# Designing an antibody against a putative quinol monooxygenase

The target is a putative quinol monooxygenase from Robiginitalea, or possibly one domain of it.

Target sequence: MKQLDATARFRIKPGQMEPFKKIAAQMIAAVQEKELGAGCLRYDWFYNEELSECLVREIYRDSAAVLQHMENVGPMLGQLLTISELSLQACGTPSEELKKASEGMAITYYHFEAGA

Starting Fv (heavy chain HC and light chain LC, each numbered sequentially): VH: DVQLQESGPSLVKPSQTLSLTCSVTGDSIIIFFWSWIRKFPGNRLEYMGYVHKDGSTIYNPSLKSRISITRDTSKNQYYLDLNSVTTEDTATYYCANLFAAYWGQGTLVTVSA VL: DIVLTQSPATLSVTPGNSVSLSCRASQSISNYLHWYQQKSHESPRLLIKAASQRLSGIPSRFSGSGSGTDFTLSINSVETEDFGMYFCQQFTILPFTFGGGTKLEIK

All structures and effects on binding described here are computed predictions, not measurements.

## The HC loops

Trial 1 makes HC F99→M in CDR-H3, and the variant's affinity is estimated to be lower than that of the parent sequence, here the starting design. Neither antibody settles reliably on the target, so contacts cannot explain the drop.

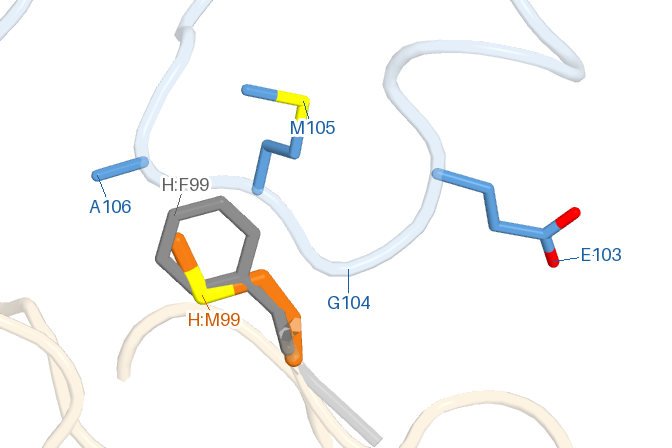
HC F99→M near target E103, G104, M105 and A106, with the old side chain gray, the new one orange and the target's residues blue. These views use one predicted model apiece and draw its polar contacts as dashes; a bond that most other predictions lack is treated as absent in the text.

Trial 2 pairs HC F32→Y in CDR-H1 with HC H52→V in CDR-H2, and predicted affinity again seems lower. The placement remains uncertain, and neither mutation can be blamed alone.

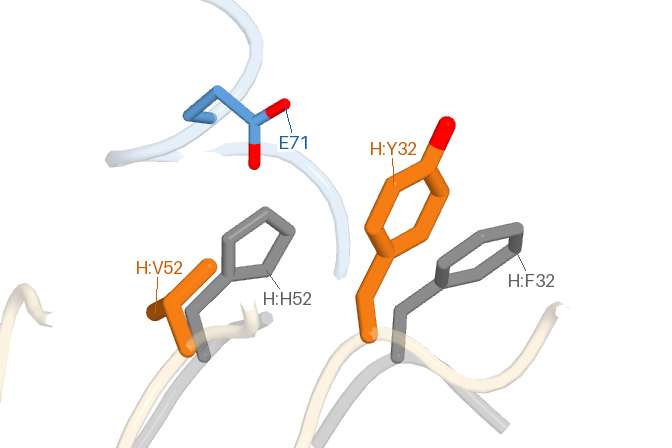
HC F32→Y and HC H52→V near target E71, with the old binder laid onto the new pose.

Trial 3 makes HC H52→F, and the modelled grip is far tighter than before. The antibody now docks convincingly, with HC F52 against E71, G74 and P75 of a target helix. Glycine has no side chain and proline offers a nonpolar ring, so this patch plausibly suits a flat, hydrophobic phenyl group better than polar histidine. The variant becomes the parent sequence.

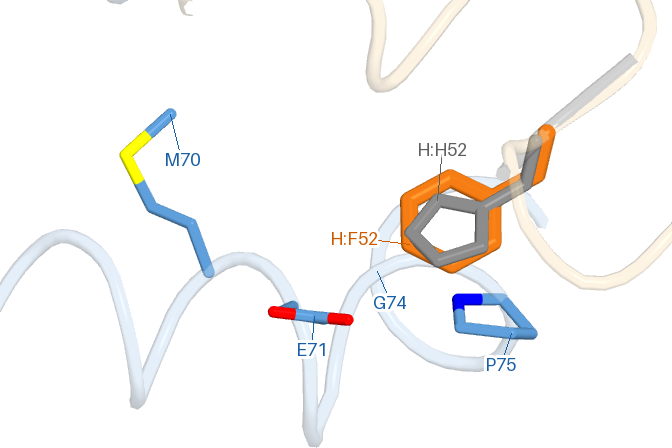
HC H52→F beside target M70, E71, G74 and P75.

Trial 4 changes the next residue, HC K53→H, and affinity is estimated to fall below that of the parent sequence. Lysine lies against target E71 and forms a salt bridge with it. Histidine, shorter and mostly uncharged, only grazes the glutamate, so the lost charge pair is the likely cost.

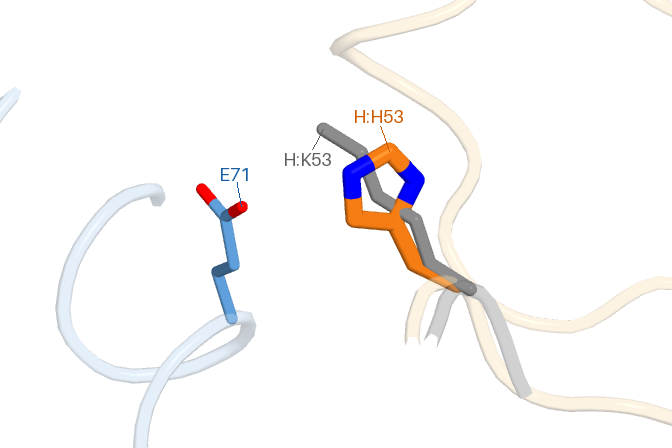
HC K53→H beside target E71.

Trial 5 tries HC F52→W, and the computed affinity appears lower. Tryptophan keeps target G74 and P75 but loses E71. Elsewhere, HC S56 gains target P75, LC Y32 gains target L86, and LC I93 trades target I83 for E85. The larger ring seems to shift the whole antibody into a poorer fit.

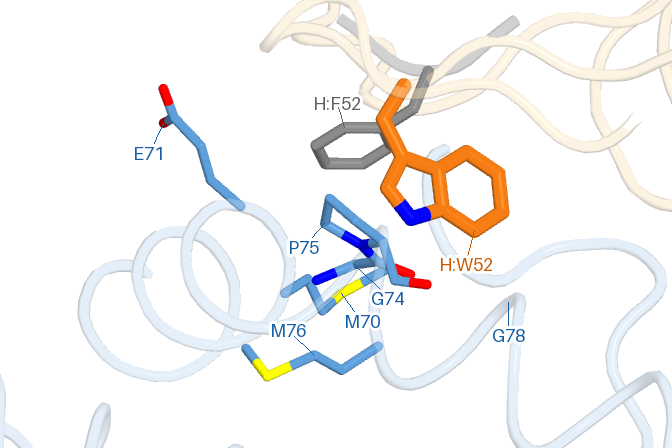
HC F52→W among target M70, E71, G74, P75 and G78.

Trial 6 combines HC I30→Y with HC Y50→F, and the predicted grip is about as tight as before. HC residue 30 leaves target K100 and A101 for L67, while HC I58 picks up target Q79. HC residue 50 only brushes target G78, with or without its hydroxyl. Gains and losses may cancel, and the parent sequence stays.

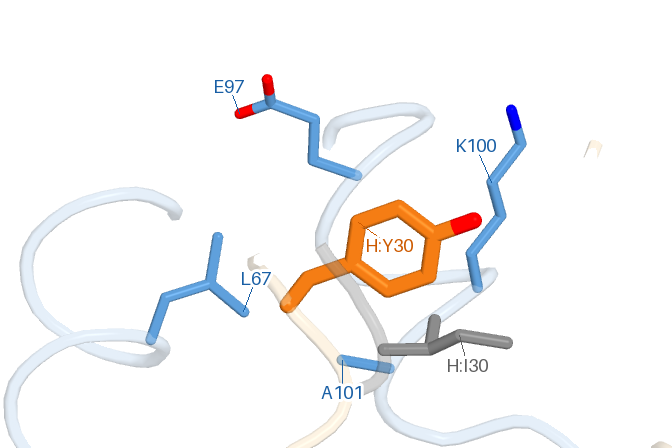
HC I30→Y near target L67, E97, K100 and A101.

Trial 7 makes HC D27→S and HC K53→Y, and affinity is estimated to be far below that of the parent sequence. The mutations remove the salt bridges from HC D27 to target K100 and from HC K53 to target E71, and the docking becomes unreliable. This fits the value of the lysine suggested by trial 4, though the aspartate may matter too.

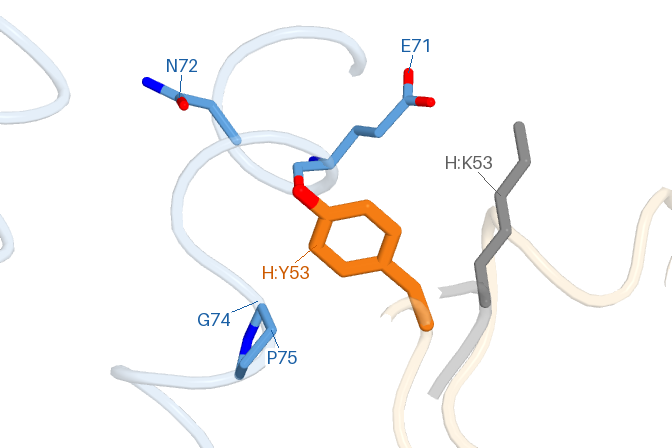
HC K53→Y near target E71, N72, G74 and P75.

Trial 8 joins HC I30→F to HC F99→K, and predicted affinity seems much lower. In the parent sequence, HC I30 rests on target K100 and A101, and HC F99 covers G104 and M105 in a target loop. The variant has no dependable placement. Since an aromatic at HC 30 is tolerated in trial 6, suspicion falls on putting a charge against the nonpolar loop, although the lysine is not tested alone.

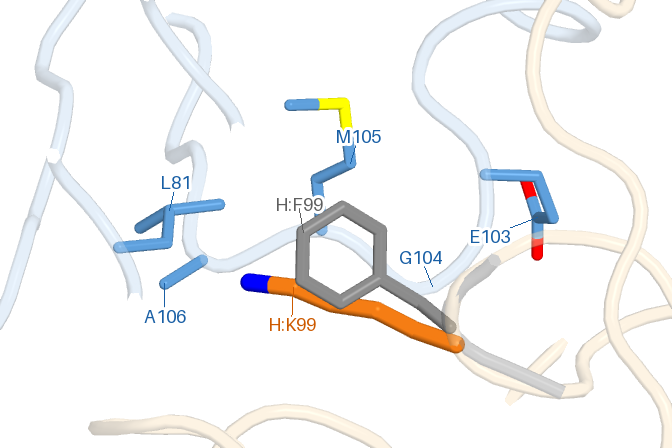
HC F99→K near target L81, E103, G104, M105 and A106.

## CDR-L1, CDR-L3 and their HC partners

Trial 9 makes LC F91→L in CDR-L3, and the modelled grip is essentially unchanged. Phenylalanine touches target A106, whereas leucine makes no consistent contact with the target. That contact apparently contributes little, and the mutation is not kept.

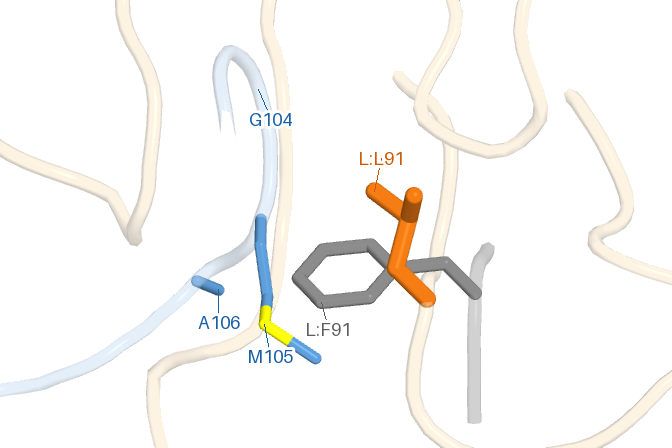
LC F91→L near target G104, M105 and A106.

Trial 10 pairs HC S56→T with LC Y32→H in CDR-L1, and affinity is estimated to be far higher than that of the parent sequence. Threonine's extra methyl group plausibly turns a glancing touch on target P75 into real packing. Along a target strand, tyrosine's hydrogen bond to S87 gives way to one from histidine to E85; the smaller ring keeps its packing on target E85 and A106 and trades S87 for L86. LC K49 also gains a salt bridge with target E103, while LC I93 leaves target T82 and I83. The credit cannot be divided, and both mutations enter the parent sequence.

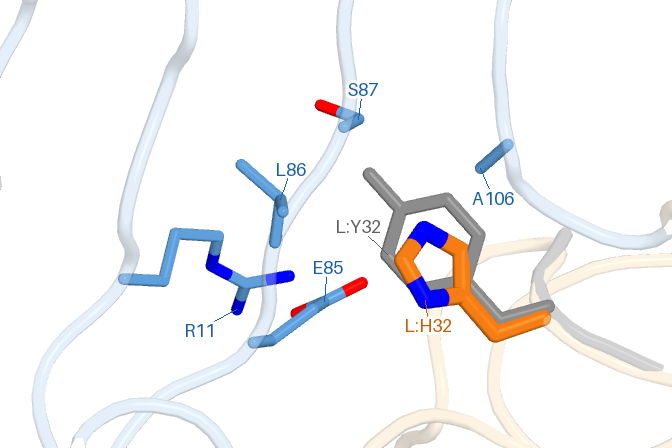
LC Y32→H among target R11, E85, L86, S87 and A106.

Trial 11 makes HC L98→F and LC I93→V, and the computed affinity appears far lower. Locally both look harmless: phenylalanine presses on target L81, which leucine scarcely reaches, and valine keeps target K13 and S84 while adding E85. However, LC S30 loses its hydrogen bond to target E85, and LC T92 loses its packing there. Disturbing the contacts around this glutamate may outweigh the new packing.

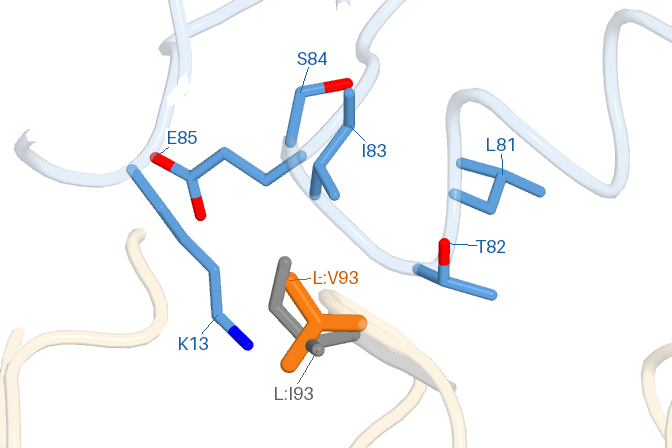
LC I93→V near target K13, T82, I83, S84 and E85.

Trial 12 combines the reversion HC F52→H with LC L94→M, and the predicted grip is much looser. No convincing placement survives. In the parent sequence, LC L94 lies against target L81 and T82 and makes a backbone-to-backbone hydrogen bond with L81. Given trial 3, losing HC F52 could explain the result by itself, so little is learned about the methionine.

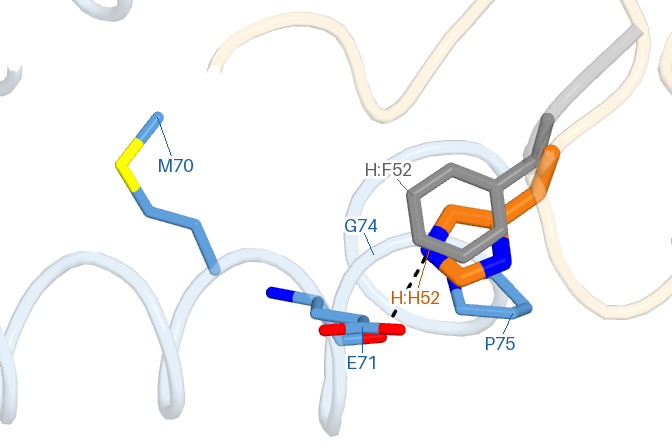
HC F52→H beside target M70, E71, G74 and P75.

## CDR-H1, CDR-H2 and CDR-H3

Trial 13 makes HC I30→P and HC I58→F, and affinity is estimated to be higher than that of the parent sequence. At this stage HC I30 touches target E97 and K100; proline instead meets L67, E97 and A101, spanning two target helices. Target K100 gains packing from HC I29 and a hydrogen bond to its backbone from HC Y102. HC F58 keeps target T82 but gives up G78. Proline may stiffen CDR-H1 in a useful shape, but neither mutation is isolated, and both join the parent sequence.

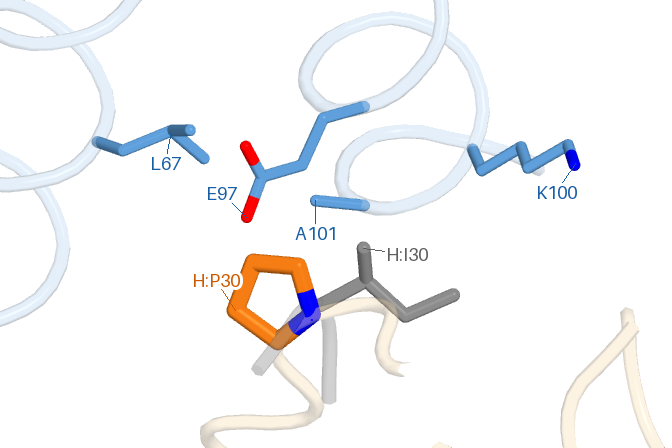
HC I30→P among target L67, E97, K100 and A101.

Trial 14 tries HC F52→L with HC F99→L, and predicted affinity seems far lower. HC L52 keeps target G74 and P75, but both it and HC K53 lose their packing on target E71. HC L99 still touches target M105 and forms backbone hydrogen bonds with target E103 and G104, yet no longer packs on G104. HC P30 also loses target A101, and HC Y102 its bond to target K100. Despite some new contacts elsewhere, branched leucines probably cover these glycine-containing surfaces less well than flat rings.

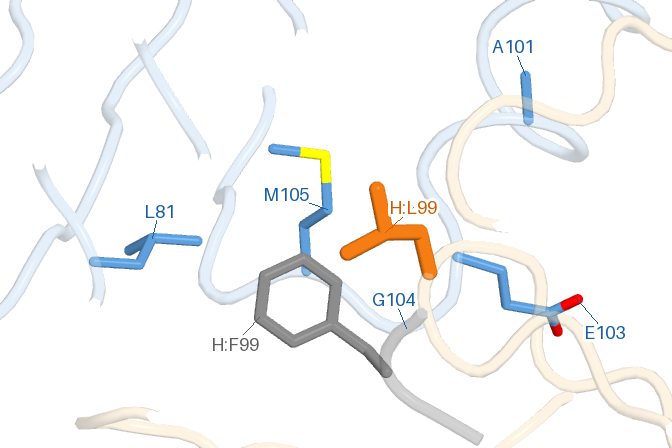
HC F99→L near target L81, A101, E103, G104 and M105.

Trial 15 pairs HC Y50→I with HC F99→L, and the modelled grip is far looser. The docking becomes uncertain, although HC Y50 only skims target G78 and Q79 in the parent sequence. Its ring may support neighboring loops, or the loss of HC F99, shared with trial 14, may dominate.

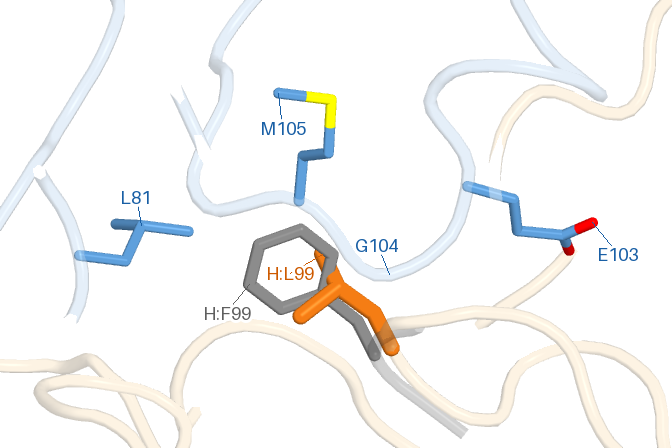
HC F99→L near target L81, E103, G104 and M105.

## The LC loops and the HC aromatics

Trial 16 makes LC I93→Q and LC L94→H, and affinity is estimated to be far below that of the parent sequence. Glutamine loses target S84 and hardly reaches K13. Histidine keeps target T82 but loses both the packing and the backbone bond with L81. Beyond the loop, HC F58 leaves target T82, LC S30 loses its hydrogen bond to target R11, and HC Y102 swaps packing on target E103 for a hydrogen bond. Polar side chains appear to seat this CDR-L3 tip poorly.

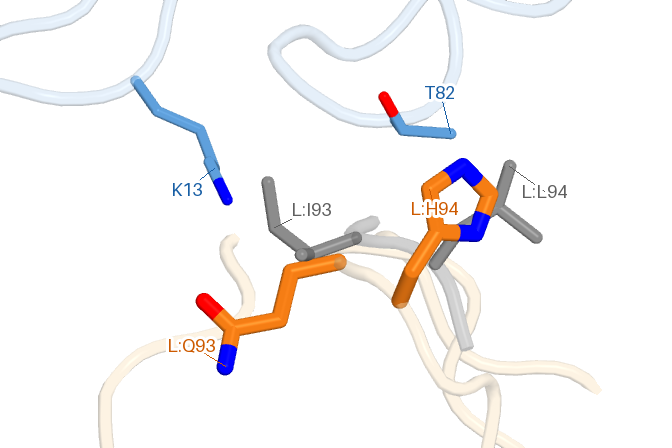
LC I93→Q and LC L94→H near target K13 and T82, with the old binder laid onto the new pose.

Trial 17 makes LC L55→M in CDR-L2, and the computed affinity appears about the same. Methionine reaches further to lie against target E103, but HC D1 loses its salt bridge with target K100. The two effects may offset each other, and the parent sequence is retained.

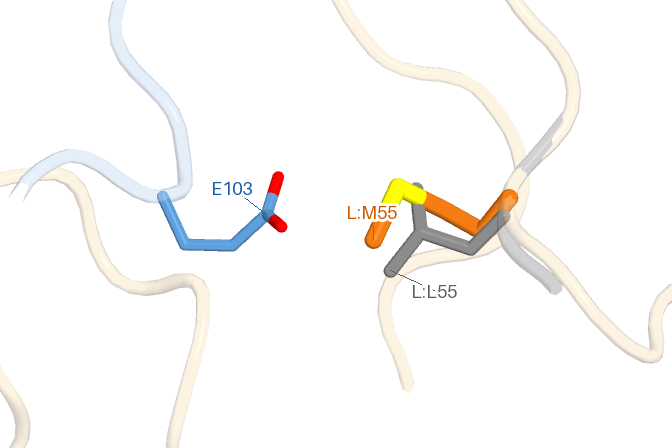
LC L55→M beside target E103.

Trial 18 combines HC F33→L with HC F58→L, and the predicted grip is much looser. HC L33 cannot hold the contact that phenylalanine makes with target G74, whereas HC L58 still touches target T82. The HC D1 and HC Y102 interactions with target K100 disappear, as does HC P30's contact with target A101. The local loss points toward HC 33, though either mutation could contribute.

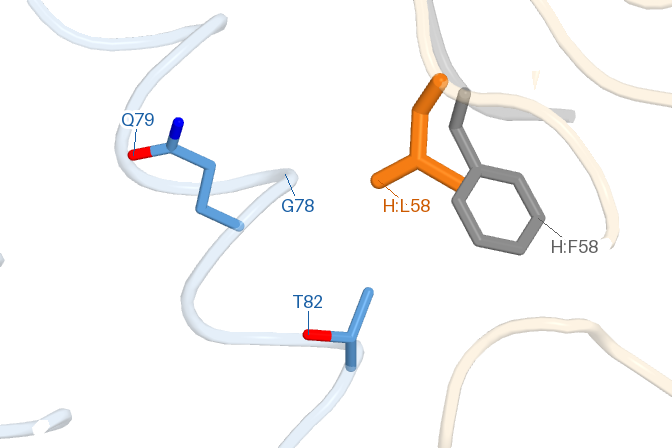
HC F58→L near target G78, Q79 and T82.

## The whole interface

The best design is the one from trial 13, carrying HC I30→P, HC H52→F, HC S56→T, HC I58→F and LC Y32→H. It has a confidently modelled interface and is predicted to bind far more strongly than the starting design.

Final sequence: VH: DVQLQESGPSLVKPSQTLSLTCSVTGDSIPIFFWSWIRKFPGNRLEYMGYVFKDGTTFYNPSLKSRISITRDTSKNQYYLDLNSVTTEDTATYYCANLFAAYWGQGTLVTVSA VL: DIVLTQSPATLSVTPGNSVSLSCRASQSISNHLHWYQQKSHESPRLLIKAASQRLSGIPSRFSGSGSGTDFTLSINSVETEDFGMYFCQQFTILPFTFGGGTKLEIK

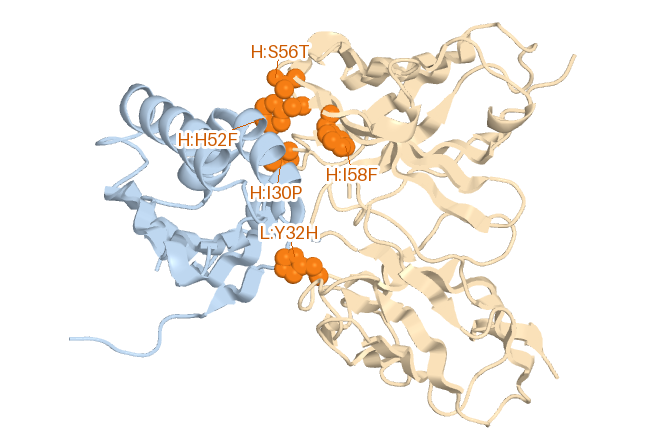
The final complex, with the target pale blue, the binder pale orange and the side chains that differ from the start as orange spheres.

The predictions favor flat, nonpolar rings on the target helix running from L67 to T82. The clearest case is phenylalanine at HC 52, over target E71, G74 and P75, with a positively charged lysine at HC 53 to pair with E71. HC F32, F33, T56 and F58 line the same stretch. HC P30 reaches across to the target helix bearing E97 and A101, and HC F99 covers target G104 and M105.

On the LC side, they favor hydrogen-bond donors at LC 30 and 32 facing target E85, and hydrophobic LC I93 and L94 near target L81 to S84. Complementary charges at HC D1 and LC K49 meet target K100 and E103. Most of these preferences rest on paired mutations or modelled contacts, so they are less certain than those at HC 52 and 53.

The predictions argue against histidine or tryptophan at HC 52 and against removing the charge at HC 53. More tentatively, they disfavor replacing HC F33, F52 or F99 with aliphatic side chains, making the CDR-L3 tip polar, or adding local packing at the expense of the contacts around target E85.